Lecture Notes: A Minibinder Against Peptide Deformylase

The target is peptide deformylase from Cytophaga hutchinsonii; the sequence shown may be one domain of it.

Target sequence: MIYPIVAYGDPVLKKVAQDIEKGSLDVVKMSADMFETMENAHGVGLAAPQVALNLRMFVIDTSVFDDEKITPVRKTFINPVIEEEWGDEWPYEEGCLSIPGVRADVYRPANLRIRYFDTDWKEHVEEFDGMTARVIQHEYDHIEGVLFVDHLSSIKKRLLKGKLTNISKGDCDASYRMKFPIKK

Starting binder, 65 residues: MSEFEKLSVEERKRYIEENMSEELREALELIKKEPGLKLSDEEINKGFSETTRLHLRFLRSQGVF

The two are predicted to dock like this:
């Protein structure tokens, strides 16, 4: 199933998401649907809040970068906790499926350690770096109610204000279905 | 060191005048509308492209803003 992606301005994107209780939903099906939704939009990551679900779950697929220097990683993260971040912050031009047509450089730490469950409810503790860490950090922000534009300086946010307002009203070009918080 | 940073002061001024990106132009227009607006390194670092950061830091060093 392909879900509509909620746009910038939707209140669900500002909430701290809730843990999933084992057995409360079919996480295998939800994961498959989130991957299908993400792949249809050509994304490298998707968080449950972006499909209007206030749940601590996200999926990533770094093979979408199509870059031989990036190790492909396709994973589902349930109830994740970033336990530590370290290393020099580095800038990367980020974009978001919920904020189509907006890109900006974001500084984030180079490395992280994350504890999470997979779709079999097996617990993992793993360390990531490079682009995989970057995608994880971006998606983790979503379940904390944070968007990549929240990291930008006040002047950069002011320059983007018109574009962001237009997106919330449905004035944007996206090739995938979206749900807008404001009807014209 | 970037190719821009290797240029003389006058060459950098001319380069910016001839090659101004839309991002830089929009930033300078906003700065001009707000007398006394100062951009710290933190303000410049958070969101601007690498090229725009270099140009903003140079223009600040020259007293443009």
């Amino acid at each position: 199933m392909i879900y509509p992606i909620v746009a910038y301005g939707d209140p669900v994107l500002k909430k701290v998401a809730q843990d999933i209780e084992k057995g409360s939903l079919d996480v295998v099906k939800m994961s498959a649907d989130m991957f299908e939704t993400m792949e249809n939009a050509h994304g490298v990551g998707l968080a449950a809040p972006q499909v209007a679900l206030n749940l601590r779950m996200f999926v990533i697929d770094t093979s979408v970068f199509d870059d031989e220097k990036i190790t492909p990683v396709r994973k589902t993260f349930i109830n994740p906790v970033i336990e530590e971040e370290w290393g020099d912050e580095w800038p990367y031009e980020e974009g978001c499926l919920s904020i189509p047509g907006v890109r900006a450089d974001v500084y984030r730490p180079a490395n992280l350690r994350i504890r999470y469950f997979d779709t079999d409810w097996k617990e993992h503790v793993e360390e990531f770096d490079g682009m995989t860490a970057r995608v994880i950090q971006h998606e983790y922000d979503h379940i904390e109610g944070v968007l990549f534009v929240d990291h930008l300086s006040s002047i950069k946010k002011r320059l983007l204000k018109g574009k962001l307002t237009n997106i919330s009203k449905g004035d944007c070009d996206a090739s995938y279905r979206m749900k807008f918080p404001i009807k014209k | 060191m970037s190719e821009f940073e290797k240029l003389s002061v006058e060459e950098r001024k001319r380069y910016i005048e001839e090659n101004m990106s839309e991002e830089l132009r929009e930033a300078l227009e906003l700065i001009k509308k707000e007398p006394g607006l100062k951009l710290s390194d933190e303000e410049i670092n958070k969101g601007f492209s690498e090229t725009t950061r270099l140009h903003l830091r140079f223009l600040r060093s020259q007293g443009v803003f």

Every structure and every outcome described here comes from computation; none has been measured.

1. Candidate 1 carries Glu26Ser/Arg53Glu and is tested against the starting design, the first baseline. It is far inferior by the score, so the baseline stays. In the baseline, Glu26, in the binder's second helix, has only a slight contact with target Leu159, while Arg53, in the fourth helix, forms a salt bridge with target Asp105. The candidate has no dependable predicted pose, so its new contacts cannot be read. A likely factor is charge: Glu53 would set a negative side chain near the negative Asp105. The pair was tested together, so the share of each replacement is unknown.

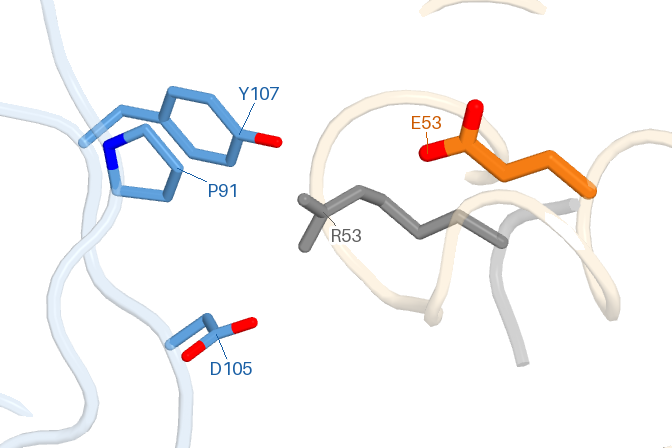
Close-up of Arg53Glu, with the old side chain in gray, the new one in orange and target residues Pro91, Asp105 and Tyr107 in blue. The close-ups each come from a single predicted structure, whose polar contacts are dashed; the text counts only contacts that most of the models share.

2. Candidate 2 carries Glu26Lys/Asn45Leu. Predicted affinity falls sharply, and the baseline is unchanged. Glu26 touches target Leu159 only lightly, and Asn45, at the third helix, makes a similarly light contact with target Tyr107. Again the model gives no reliable pose. Lysine reverses the charge at 26 and leucine removes the polar amide at 45, but such small contacts do not explain so large a drop, and the two effects cannot be separated here.

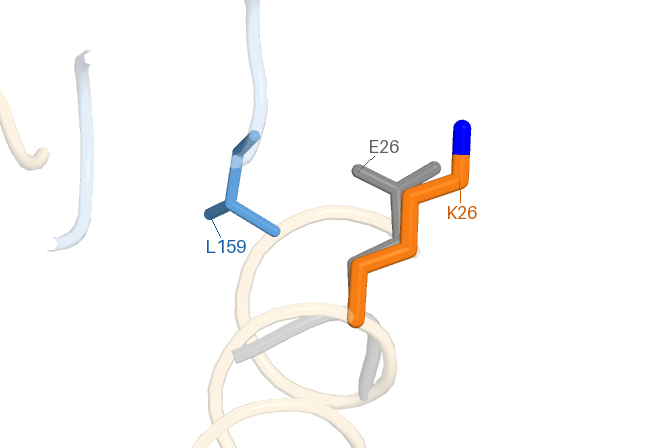
Close-up of Glu26Lys, with target residue Leu159.

3. Candidate 3 carries a single replacement, Glu34Arg. It is strongly disfavored by the calculation, and the baseline is kept. Glu34 lies in the loop after the second helix, where it forms a salt bridge with target Arg158. No trustworthy pose is predicted for the variant. The probable reason is simple: an arginine here faces another arginine, so attraction gives way to repulsion.

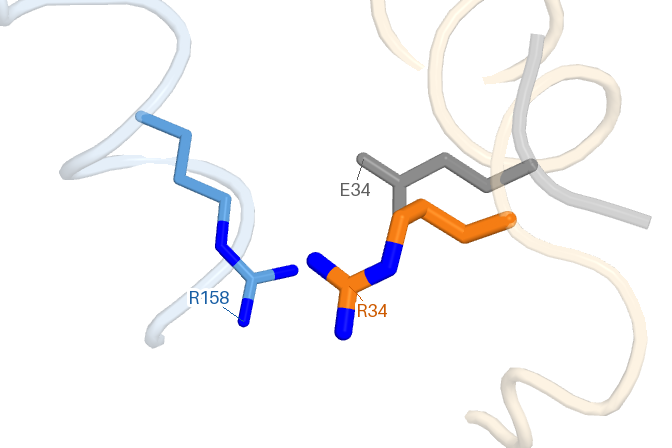
Close-up of Glu34Arg, with target residue Arg158.

4. Candidate 4 carries Glu43Asp/Lys46Arg. It ranks better and becomes the new baseline. Glu43, in the third helix, begins with a backbone hydrogen bond to target Ser153, packing against that residue, and side-chain hydrogen bonds to Ser154 and to the backbone of Ile155. Asp43 keeps only the backbone hydrogen bond to Ser153. In the neighboring loop, residue 46 keeps its packing on target Leu152 and Ser153 and its backbone hydrogen bonds to Ser153, while the new arginine side chain adds a hydrogen bond to the backbone of His151. More contacts are lost than gained, so the contact list does not explain the improvement, and neither replacement can claim it alone.

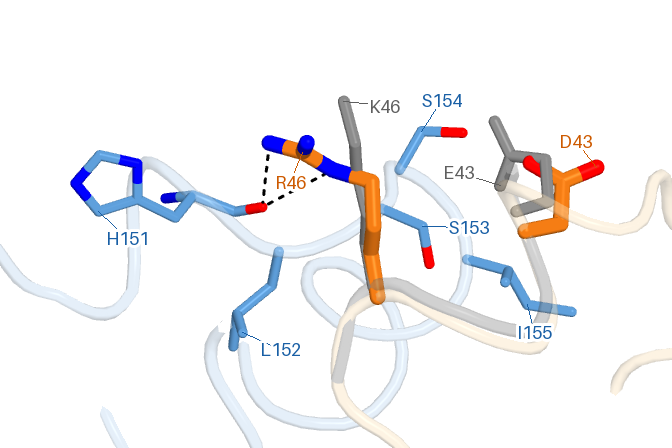
Close-up of Lys46Arg and Glu43Asp, with target residues His151, Leu152, Ser153, Ser154 and Ile155.

5. Candidate 5 carries Asn45Ala. Predicted affinity decreases greatly, and the baseline stands. Asn45 has just a light contact with target Tyr107, and the variant yields no pose firm enough to compare. Alanine removes the polar amide, which may matter at this position, though the slight contact seen in the baseline does not account for the size of the loss.

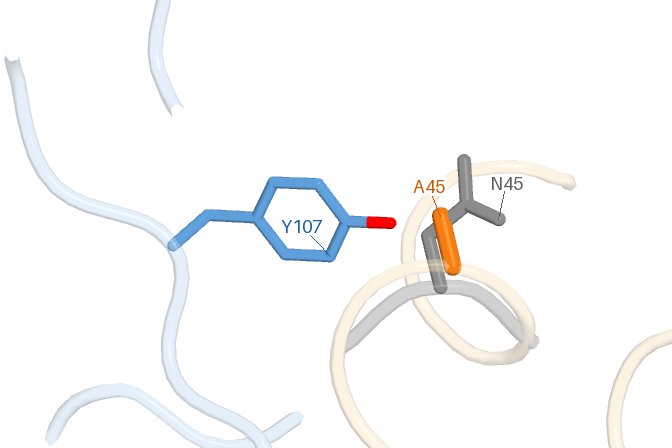
Close-up of Asn45Ala, the variant laid onto the earlier design's pose, with target residue Tyr107.

6. Candidate 6 carries Leu30Gln/Glu34Tyr. By the score it is far inferior, and the baseline carries on. Leu30, in the second helix, packs against target Ile155, Arg158 and Leu159; Glu34 holds its salt bridge with Arg158. The variant's pose is too uncertain to show what replaces these contacts. The candidate puts a polar side chain where a greasy one met Ile155 and Leu159, and also removes the charge that pairs with Arg158. Either change could plausibly hurt, and the trial does not divide the blame.

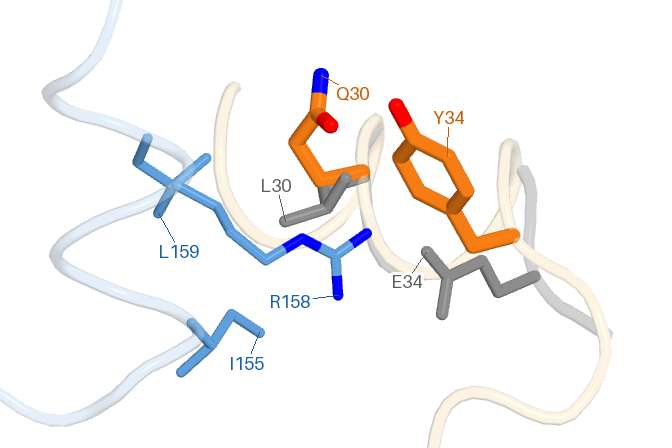
Close-up of Leu30Gln and Glu34Tyr, the variant laid onto the earlier design's pose, with target residues Ile155, Arg158 and Leu159.

7. Candidate 7 carries Arg46Gln, revisiting the loop position changed in candidate 4. It is favored by the calculation and becomes the new baseline. Gln46 gives up the arginine's hydrogen bond to the backbone of target His151, but keeps the packing on Leu152 and Ser153 and the backbone hydrogen bonds to Ser153, and it now packs on Tyr107 as well. Elsewhere in the binder, Ile31 gains packing on target Ile155, and Arg53 gains a hydrogen bond to Tyr107. A neutral, polar glutamine may simply sit more comfortably beside the aromatic tyrosine than a charged side chain does.

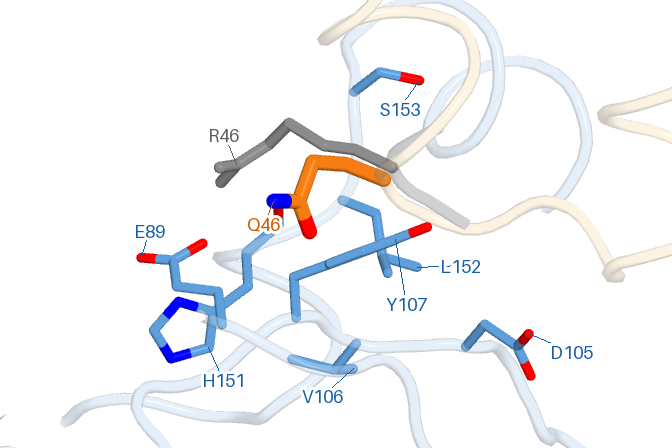
Close-up of Arg46Gln, with target residues Glu89, Asp105, Val106, Tyr107, His151, Leu152 and Ser153.

8. Candidate 8 carries Glu34Gln/Glu42Val. It ranks far worse, leaving the baseline as it was. Gln34 still packs on target Arg158 but no longer has a salt bridge with it. At residue 42, in the third helix, glutamate's light contact with target Ser153 gives way to no steady contact. Leu39 also loses its packing on Ile155, while Asp43 gains packing on Ser153 and Gln46 a side-chain hydrogen bond to the backbone of Tyr107. The lost charge pairing at 34 is a reasonable suspect, but the replacement at 42 came with it.

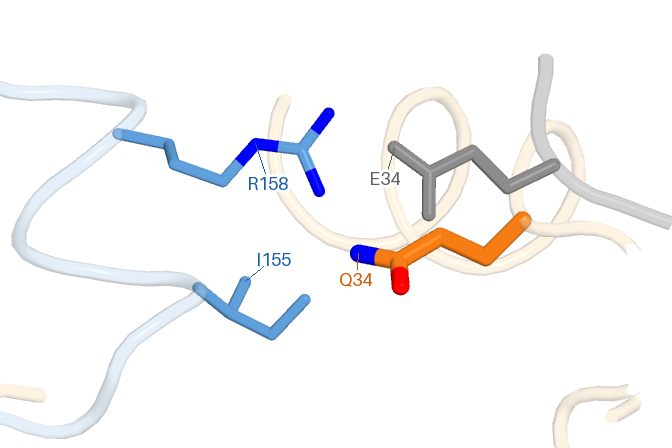
Close-up of Glu34Gln, with target residues Ile155 and Arg158.

9. Candidate 9 carries Asn45Met. The calculation disfavors it heavily, and the baseline is retained. In the current baseline Asn45 packs on target Tyr107, a firmer contact than in the starting design. The methionine variant has no settled pose. Methionine is larger than asparagine but nonpolar, which again suggests that the polar amide is what suits this position.

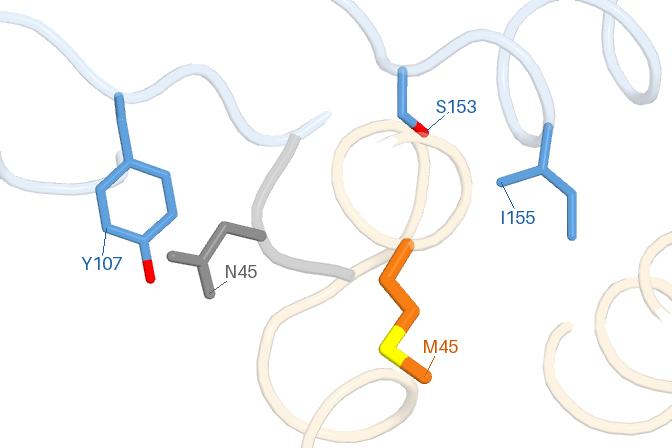
Close-up of Asn45Met, the variant laid onto the earlier design's pose, with target residues Tyr107, Ser153 and Ile155.

10. Candidate 10 carries Ser49Thr. Predicted affinity drops a long way, and the baseline does not change. Ser49 is a loop residue with only a faint contact with target Asp105, and no confident arrangement is predicted for the variant. Threonine keeps the hydroxyl and adds a methyl group, so extra bulk may be unwelcome, but the contacts give little support for any explanation.

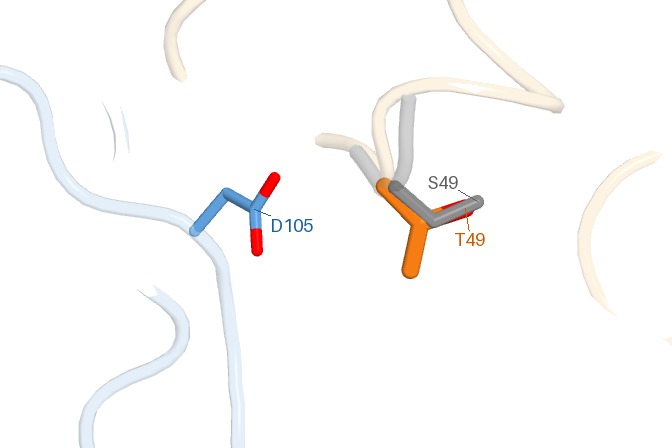
Close-up of Ser49Thr, the variant laid onto the earlier design's pose, with target residue Asp105.

11. Candidate 11 carries Gly47Asp/Arg53Gln. It is inferior by a wide margin in the score, and the baseline holds. Loop residue Gly47 shares a backbone-to-backbone hydrogen bond with target Asp105. Arg53 packs on Pro91 and Tyr107, hydrogen-bonds to Tyr107 and forms the salt bridge with Asp105. The variant's pose is not reliable enough to read. Charge offers a likely reason: the candidate brings a new acid close to Asp105 and removes the base that pairs with it, although the two effects remain mixed.

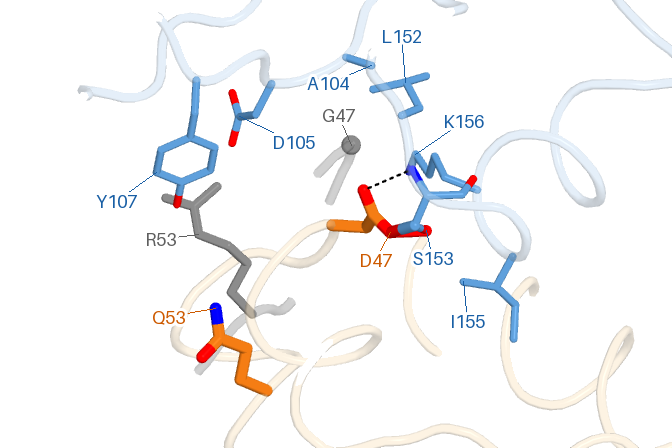
Close-up of Gly47Asp and Arg53Gln, with target residues Ala104, Asp105, Tyr107, Leu152, Ser153, Ile155 and Lys156.

12. Candidate 12 carries Ile31Val. It ranks worse, and the baseline stays in place. Ile31, in the second helix, packs on target Ile155; Val31 keeps only a light contact with it. Valine is one methylene shorter, so the probable cost is some greasy contact with Ile155.

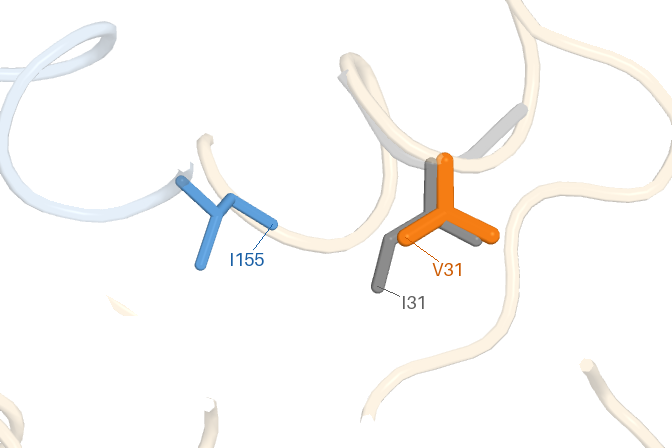
Close-up of Ile31Val, with target residue Ile155.

13. Candidate 13 carries Leu28Val/Gly47Ala. Predicted affinity is much lower, so the baseline remains. Leu28, in the second helix, has no steady contact with the target, whereas Gly47 has its backbone hydrogen bond with target Asp105. No dependable pose emerges. Even alanine's small side chain may be too much at 47, but the change at 28 could also contribute, perhaps within the binder itself.

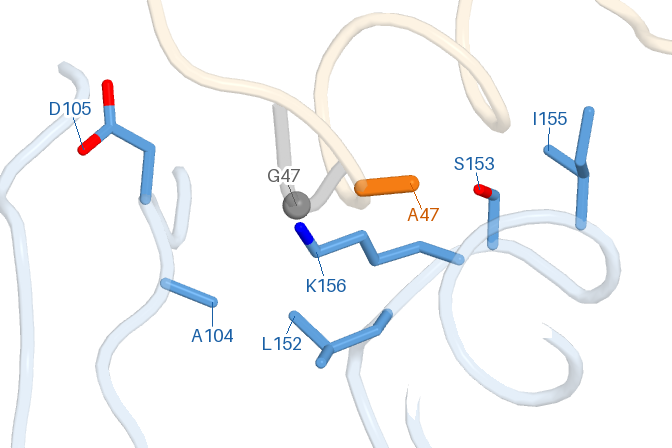
Close-up of Gly47Ala, the variant laid onto the earlier design's pose, with target residues Ala104, Asp105, Leu152, Ser153, Ile155 and Lys156.

14. Candidate 14 carries Glu26Phe. It is far down the ranking relative to the baseline, which is kept. Phe26 touches target Leu159 as lightly as Glu26 did, so the added aromatic surface gains no firmer contact. Gln46 meanwhile loses its packing on Ser153. These modest differences do not explain the large drop.

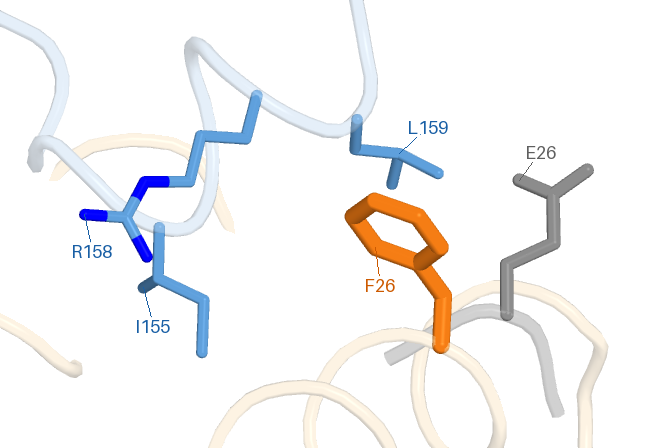
Close-up of Glu26Phe, with target residues Ile155, Arg158 and Leu159.

15. Candidate 15 carries Glu42Arg. The calculation places it well below the baseline, which is not replaced. Glu42 makes only a light contact with target Ser153, and the variant has no trustworthy pose. The replacement reverses the side chain's charge, but the contacts do not show why that should cost so much.

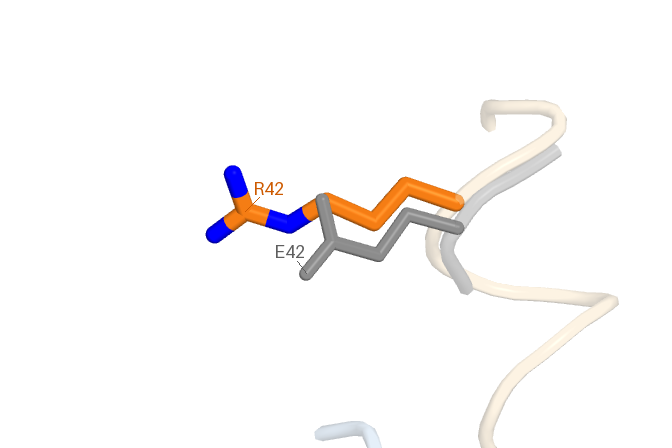
Close-up of Glu42Arg, the variant laid onto the earlier design's pose; no target residue is close enough to be drawn.

16. Candidate 16 carries Leu39Val/Glu42Phe. Predicted affinity falls steeply, and the baseline is unchanged. Leu39, in the loop before the third helix, packs on target Ile155; Glu42 lightly touches Ser153. The pose is again unreliable. Valine's smaller side chain may fill the space against Ile155 less well, but the replacement at 42 prevents a clean reading.

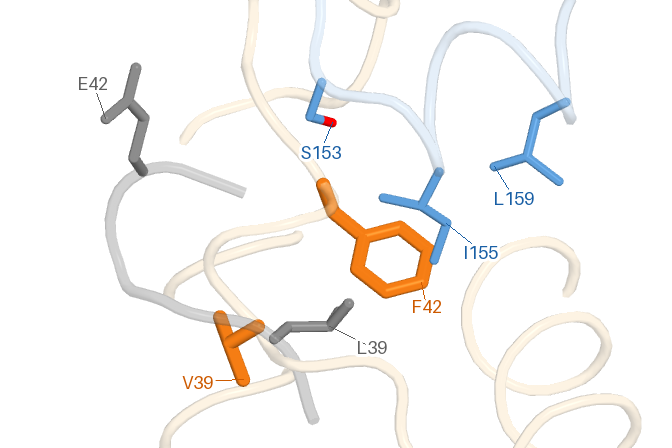
Close-up of Glu42Phe and Leu39Val, the variant laid onto the earlier design's pose, with target residues Ser153, Ile155 and Leu159.

The overall best is candidate 7, which differs from the starting design by Glu43Asp/Lys46Gln and ranks far better than it by prediction.

Final binder: MSEFEKLSVEERKRYIEENMSEELREALELIKKEPGLKLSDEDINQGFSETTRLHLRFLRSQGVF

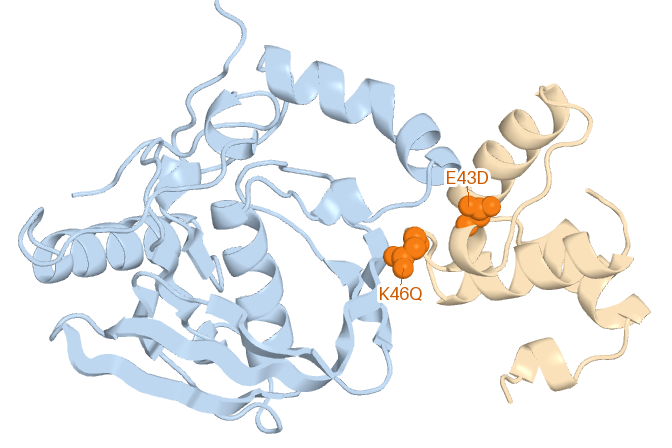
The whole final complex, with the target in pale blue, the binder in pale orange and the side chains that differ from the start as orange spheres.

What does this target want from a binder? The predictions favor charges that complement its own. Target Lys156 and Arg158 are met by acids, Glu23 and Glu34, and Asp105 by a base, Arg53. Replacing Glu34 with arginine alone is strongly disfavored, and its tyrosine and glutamine variants, each tested with a second change, also fare badly. Both candidates that remove the positive charge at 53 do poorly too, though each carried another replacement. Glu23 was never varied.

Between these charges, Ile155 and Leu159 call for greasy side chains: Leu30, Ile31, Leu39 and Phe48 supply them. Only the trimming of Ile31 was tested alone, and it costs predicted affinity; Phe48 was not tested. Near Tyr107, the predictions favor neutral, polar side chains: glutamine at 46 over arginine, and asparagine at 45 over alanine or methionine. Gly47, beside Asp105, is best left without a side chain, a tentative lesson because both tests included other changes.

Finally, a light contact is no license to change a residue. Replacements at Glu26, Glu42 and Ser49 are all heavily disfavored, even when made alone, for reasons the contacts do not reveal.